Nanobody interface with an Ltp-like HTH domain protein

The binder covers a mostly helical surface, rich in methionine and tyrosine, on a putative host cell surface-exposed lipoprotein from Actinomycetota that contains an Ltp-like HTH region. The binder is a 116-residue nanobody, and numbering runs sequentially along each chain. All structures and binding effects are predicted from computer-built interfaces, not measured.

Target: MKPSPSPTVKTTSVKPSVKPSPSPTVKPSVKPSVKPSPKIIVKKETLSQKNAVKAAENYIRIMPFSRDGLIKQLKYEGYSTADATYAVDKLKIDYNKQALKAAETYLDMMAFSRSGLIKQLKYEGYTTKQATYAVDKVGL

Starting binder: EVQLVESGGGLVQAGGSLGLSCSASGLLFSMYLMGWYRQAPGKQREFVARILSDITIDYADTVKGRFTISRDNAKNTVYLQMNSLKPEDTAVYYCSSQFSRNLEYWGQGTLVTVSS

Predicted complex (target, then binder):
Amino acid sequence: MKPSPSPTVKTTSVKPSVKPSPSPTVKPSVKPSVKPSPKIIVKKETLSQKNAVKAAENYIRIMPFSRDGLIKQLKYEGYSTADATYAVDKLKIDYNKQALKAAETYLDMMAFSRSGLIKQLKYEGYTTKQATYAVDKVGL
Amino acid sequence: EVQLVESGGGLVQAGGSLGLSCSASGLLFSMYLMGWYRQAPGKQREFVARILSDITIDYADTVKGRFTISRDNAKNTVYLQMNSLKPEDTAVYYCSSQFSRNLEYWGQGTLVTVSS
Repeated sequence: MKPSPSPTVKTTSVKPSVKPSPSPTVKPSVKPSVKPSPKIIVKKETLSQKNAVKAAENYIRIMPFSRDGLIKQLKYEGYSTADATYAVDKLKIDYNKQALKAAETYLDMMAFSRSGLIKQLKYEGYTTKQATYAVDKVGL
Repeated sequence: EVQLVESGGGLVQAGGSLGLSCSASGLLFSMYLMGWYRQAPGKQREFVARILSDITIDYADTVKGRFTISRDNAKNTVYLQMNSLKPEDTAVYYCSSQFSRNLEYWGQGTLVTVSS
């Protein structure tokens, strides 16, 4: 009855105290007072996940990306949102460094004011903190 | 590797309009500075317009107010809408892409002829 979308096996015993709600939202309801602590489970990556990781590694080797930008790029290539997100987050990318590389690349091609460069970096999906870090580091 | 293919050129009367497009093949289209340049016979290639994003666009003074550059990253396509065309706009129009100062790609060009 449960789909098995991945070779991941989890032992979980959750009793709903919950109704036939079609809502997977979140929080219906009540639970046993003691939950089993999850043991460390070695998850086996699918081939699609492995390929998405390799693709993400290749992209950041060529050009800087924000987190959301890299996910979008993988989805453009045909990876599912789930596989793209998995791959990007597995790599633990330093997005301050990515934003800095992007800022340097933009300044190599065009002139920007401080506010203009922050705005452009945020447009590309960098957070305000990442964009501000990058723009401070390039001296604007 | 980026390949750029322009289309939309042709013959048009002065005062008319024409839309150019440039299809790019490349995995990183959204990061590229995309542009249009033109070259009239016997002249050097000159800048027309460039676009990094919807909020970062530059035009040559000679085309401001008449030409509009845009891009569609989902289709890997850059557009140049040319209005109020003049005979002086007659040229081969080239699409360009640039990722760094030393990494540029050029299309083959599309001819625009504006007759008086």

At the start, the binder's CDR1 lies over target Tyr59, Met63 and Phe65 and reaches Met109 and Met110. CDR2 covers target Tyr106, Met110, Phe112, Lys119, Gln120 and Tyr123, while CDR3 meets target Met63, Thr105, Asp108 and Met109. Each variant is made from the running best and compared with it, and only improvements carry forward.

Bearing R101T in CDR3, the binder is predicted to bind with about the same strength. Binder Arg101 forms a salt bridge and a backbone hydrogen bond with target Asp108; threonine, in a shifted pose, simply rests against it. Those polar bonds seem dispensable, but the starting design remains the running best.

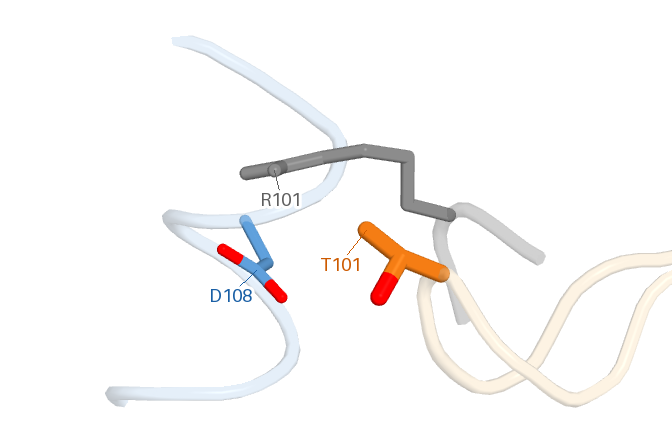
R101T beside target Asp108, with the old side chain gray, the new one orange and the target blue. The close-ups each come from a single predicted structure, whose polar contacts are dashed; the text follows the consensus of the predictions, so the two can differ.

I55Y: a worse predicted binder. Ile55 in CDR2 lies against target Lys119 and Tyr123, and the tyrosine variant cannot be placed reliably. A large ring may fit poorly where a compact, branched side chain sits.

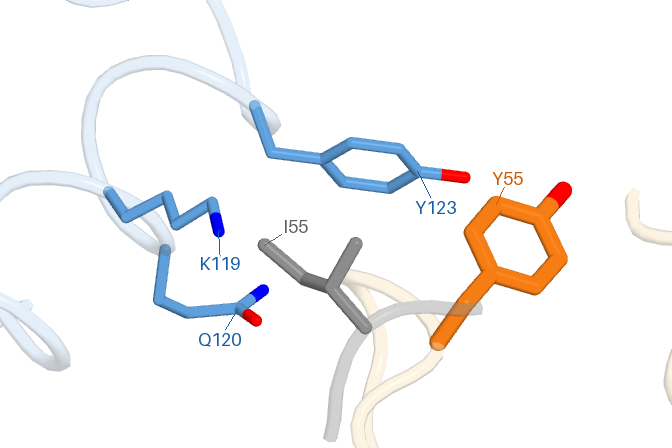
I55Y laid onto the earlier pose, with target Lys119, Gln120 and Tyr123.

Once L52D is made, the binder is expected to grip more loosely than the running best. Leu52 in CDR2 nestles among target Tyr106, Met110 and Gln120. The new pose is uncertain, but burying a carboxylate in these largely nonpolar surroundings is probably costly.

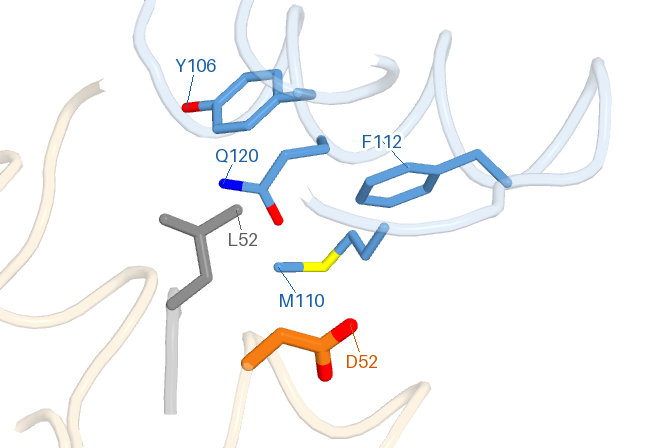
L52D with target Tyr106, Met110, Phe112 and Gln120.

The modeled complex suggests that F99M leaves binding about the same, so it is not kept. Phe99 in CDR3 touches target Met63 and Thr105, whereas methionine retains only Met63. Binder Met31 and Tyr32 also part from target Pro64 and Met63, respectively. A long, flexible hydrophobic side chain appears to be an adequate substitute despite these losses.

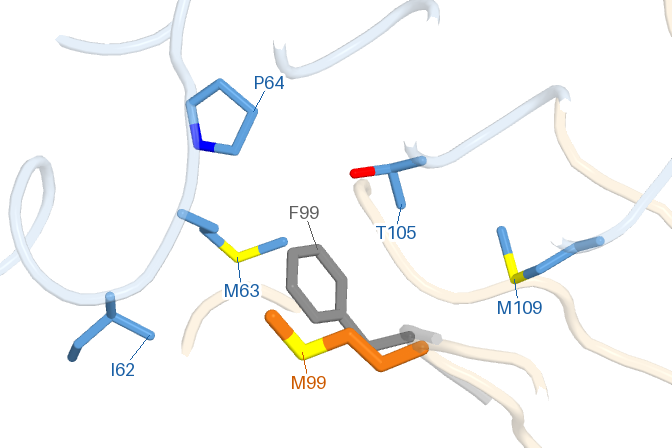
F99M with target Ile62, Met63, Pro64, Thr105 and Met109.

Together, L28G and S53D within the binding region are predicted to disfavor binding. Leu28 in CDR1 sits against target Tyr59, Met63, Phe65 and Gln73, while Ser53 in CDR2 hydrogen-bonds to target Gln120 and touches Tyr123. No dependable pose emerges. Glycine removes a hydrophobic side chain and aspartate puts charge at a neutral hydrogen-bonding site, so either could be responsible.

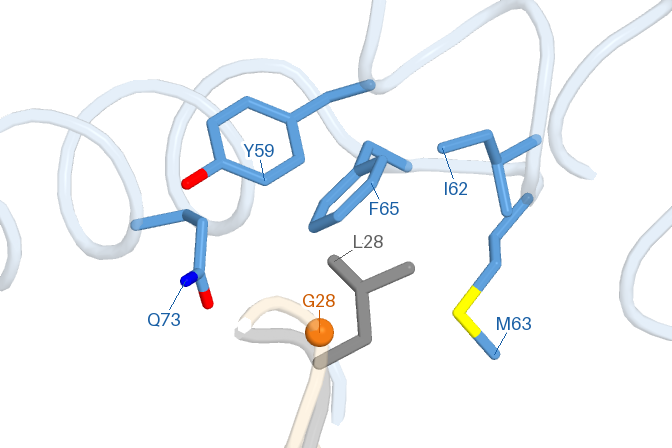
L28G laid onto the earlier pose, with target Tyr59, Ile62, Met63, Phe65 and Gln73.

The variant with L28M and L33D is predicted to bind far less avidly than the running best. Its placement is unclear, but the original Leu33 in CDR1 leans on target Met109 and Met110, which are poor partners for a charge. Aspartate is the likelier cause on chemical grounds, although the milder change at binder position 28 is not tested alone.

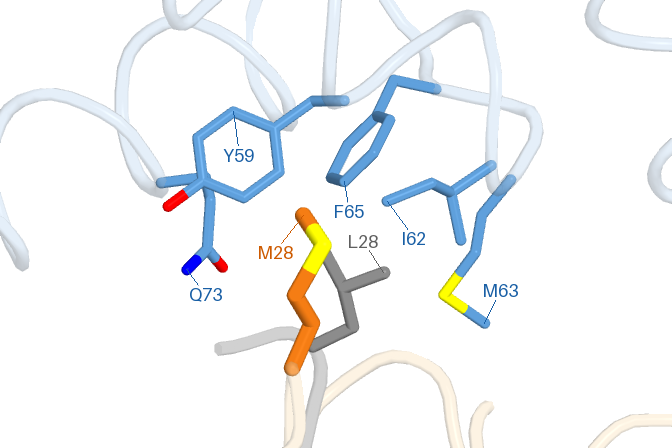
L28M laid onto the earlier pose, with target Tyr59, Ile62, Met63, Phe65 and Gln73.

Bearing I55F, the binder is predicted to bind less strongly. As with tyrosine, no trustworthy pose shows what becomes of the contact with target Lys119 and Tyr123. Phenylalanine has no hydroxyl, so the shared problem is probably the ring's size or shape.

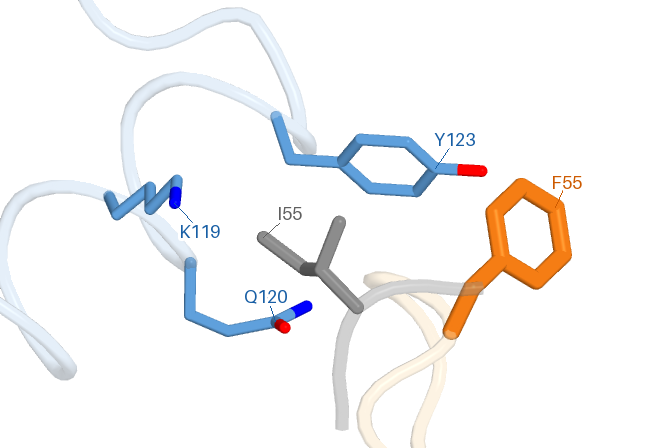
I55F laid onto the earlier pose, with target Lys119, Gln120 and Tyr123.

D54E: a better predicted binder, and the new running best. Asp54 in CDR2 hydrogen-bonds to target Tyr123, which the longer glutamate only grazes. The pose shifts, and binder Arg50 gains a hydrogen bond to the backbone of target Met109, while binder Met31 and Tyr32 lose touch with target Pro64 and Met63. The local contact does not explain the gain, which may come from the repositioning.

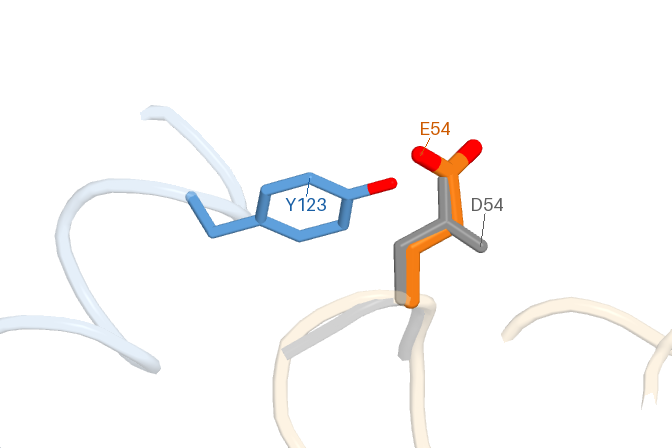
D54E beside target Tyr123.

Once E54W is made, the binder is expected to hold the target more loosely. Binder Glu54 makes only glancing contact with target Tyr123, and the tryptophan variant has no well-defined pose. Added bulk or lost charge could account for the decline.

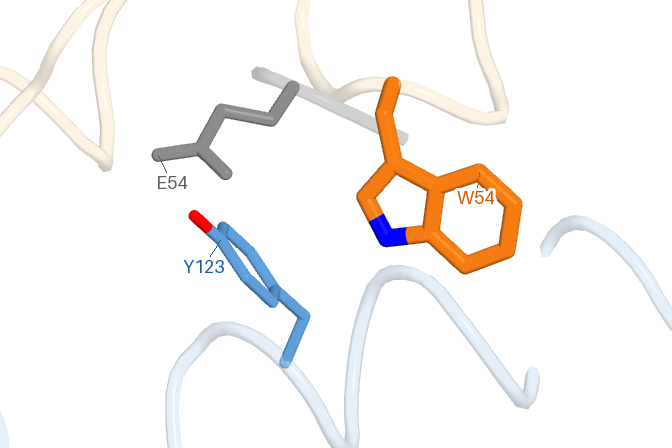
E54W beside target Tyr123.

Modeling suggests that L52R with S53R greatly loosens binding. Binder Leu52 fits against target Tyr106, Met110 and Gln120, and binder Ser53 hydrogen-bonds to that glutamine. The arginines cannot be located with confidence. Adjacent long, positive side chains probably crowd this site, though their separate effects are unknown.

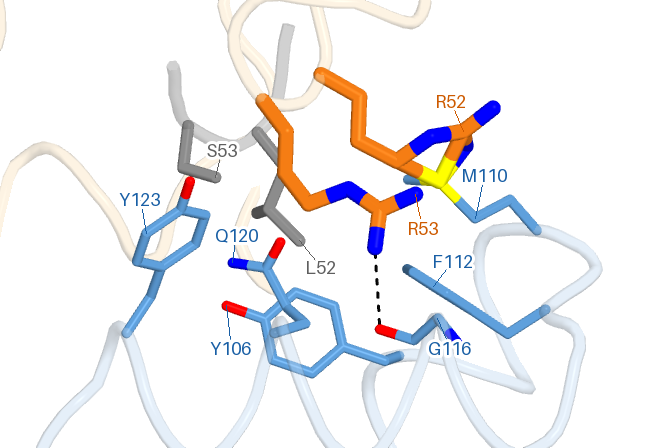
L52R and S53R with target Tyr106, Met110, Phe112, Gly116, Gln120 and Tyr123.

R50K in CDR2 with S100G in CDR3 strongly favors predicted binding, and both join D54E in the running best. Binder Lys50 stays against target Met110 but lacks arginine's hydrogen bond to Met109. Binder Gly100, like serine, skims target Asp108 and Met109, and now Thr105 too. Binder Tyr32 regains target Met63, binder Leu28 leaves target Gln73, and binder Arg101 loses its backbone hydrogen bond to target Asp108. These contacts do not readily explain so large a gain. A slimmer side chain or a freer backbone may help the loops settle, but neither change is isolated.

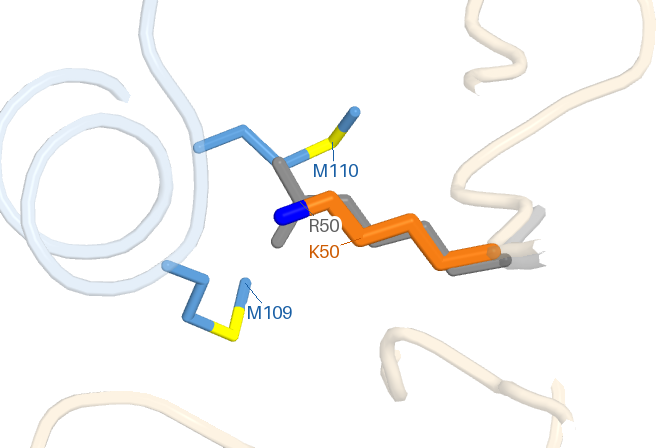
R50K with target Met109 and Met110.

The variant with I55P and F99P is expected to bind far less avidly than the running best. Binder position 55 loses steady contact with target Lys119 and Tyr123, and position 99 keeps target Met63 but loses Thr105. The pose shifts, with binder Leu27 taking Leu28's place against target Tyr59 and Met63. Proline restricts the backbone and could distort either loop.

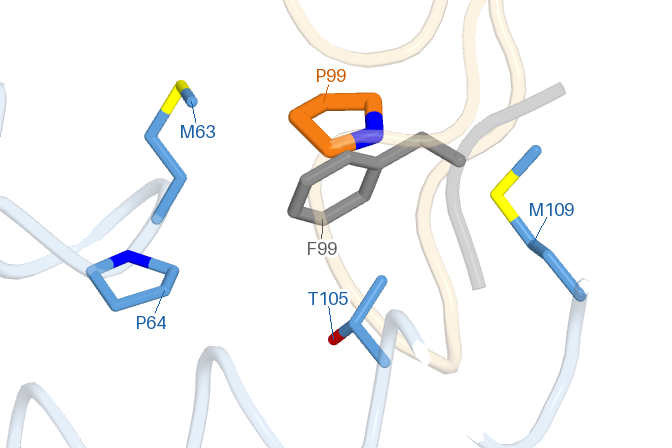
F99P with target Met63, Pro64, Thr105 and Met109.

Bearing Y32R and F99Q, the binder is predicted to bind far less strongly. Both original rings rest on target Met63. Binder Arg32 finds no lasting partner on the target, and binder Gln99 keeps target Met63 but loses Thr105. The pair probably strips hydrophobic cover from that methionine, though the loss cannot be assigned to one change.

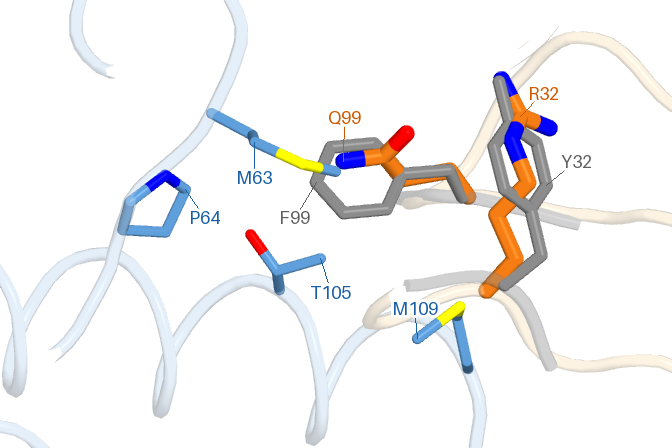
Y32R and F99Q with target Met63, Pro64, Thr105 and Met109.

L52M: a far worse predicted binder. Binder Met52 keeps target Tyr106 and Gln120 but trades Met110 for Phe112. As the pose shifts, binder Ser53 loses its hydrogen bond to target Gln120, and binder Leu28 slides from target Tyr59 and Met63 to Phe65 and Gln73. A new backbone hydrogen bond from binder Gly26 to target Tyr76 does not compensate. Leucine's branched shape seems to matter as well as its hydrophobicity.

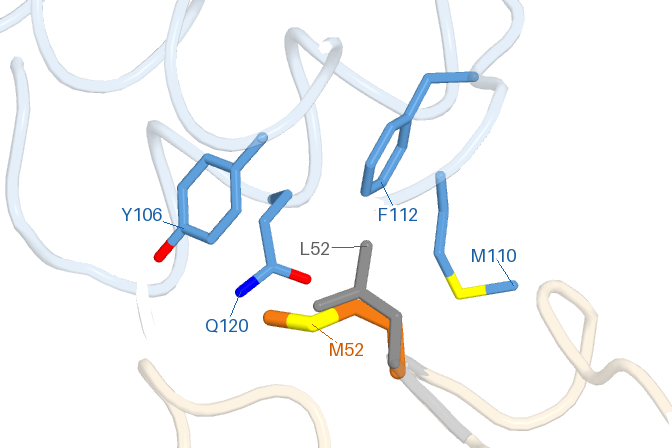
L52M, with the old binder laid onto the new pose, beside target Tyr106, Met110, Phe112 and Gln120.

Once F99L is made, the binder is expected to grip more loosely. Leucine keeps target Met63 but loses Thr105, and binder Tyr32 also comes away from target Met63. Methionine at this position loses similar contacts without a predicted penalty, so the difference may lie in leucine's shape or in the changes adopted since.

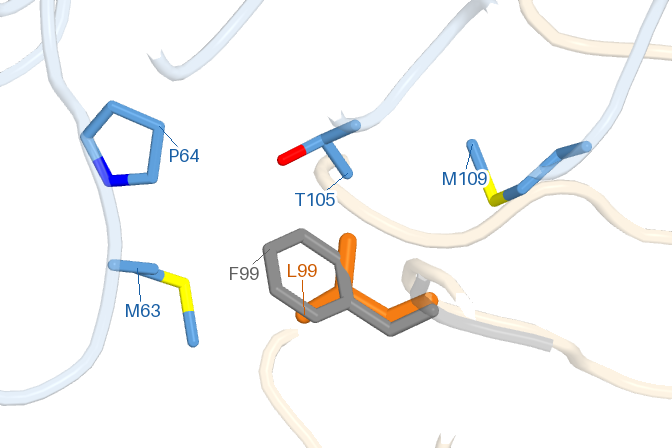
F99L with target Met63, Pro64, Thr105 and Met109.

The modeled complex suggests that L28I tightens binding, and the change carries forward. Both leucine and isoleucine lie against target Tyr59 and Met63, so the contacts alone do not explain the gain. Branching nearer the backbone may give a snugger fit.

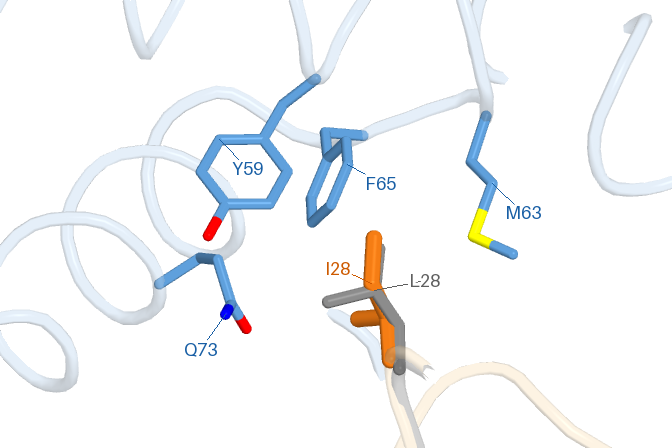
L28I with target Tyr59, Met63, Phe65 and Gln73.

The best design overall combines L28I, R50K, D54E and S100G. It is predicted to bind far better than the start, with a confidently modeled interface in which binder Glu54 now rests against target Tyr123 and hydrogen-bonds to it.

Final binder: EVQLVESGGGLVQAGGSLGLSCSASGLIFSMYLMGWYRQAPGKQREFVAKILSEITIDYADTVKGRFTISRDNAKNTVYLQMNSLKPEDTAVYYCSSQFGRNLEYWGQGTLVTVSS

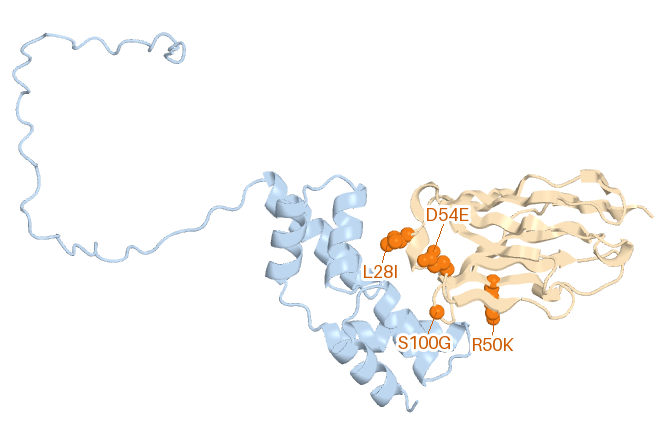
The final complex, with the target pale blue, the binder pale orange and the changed side chains as orange spheres.

Against this target, the predictions favor closely fitted hydrophobic side chains over the methionines. Binder Ile28, Met31, Tyr32 and Phe99 surround target Met63, while binder Leu33 and Leu52 cover the patch around target Met110. Small hydroxyl-bearing residues at binder positions 53 and 56 hydrogen-bond to target Gln120, and binder Glu54 and Ile55 suit target Tyr123. Binder Lys50 and Gly100 are favored as a pair. In the starting design, position 101 tolerates threonine and position 99 tolerates methionine.

The predictions disfavor aromatic rings at binder positions 54 and 55, aspartate or even methionine at 52, and leucine at 99. Paired changes also caution, less specifically, against charge at 32, 33 or 53, glycine at 28, glutamine at 99, and proline at 55 or 99.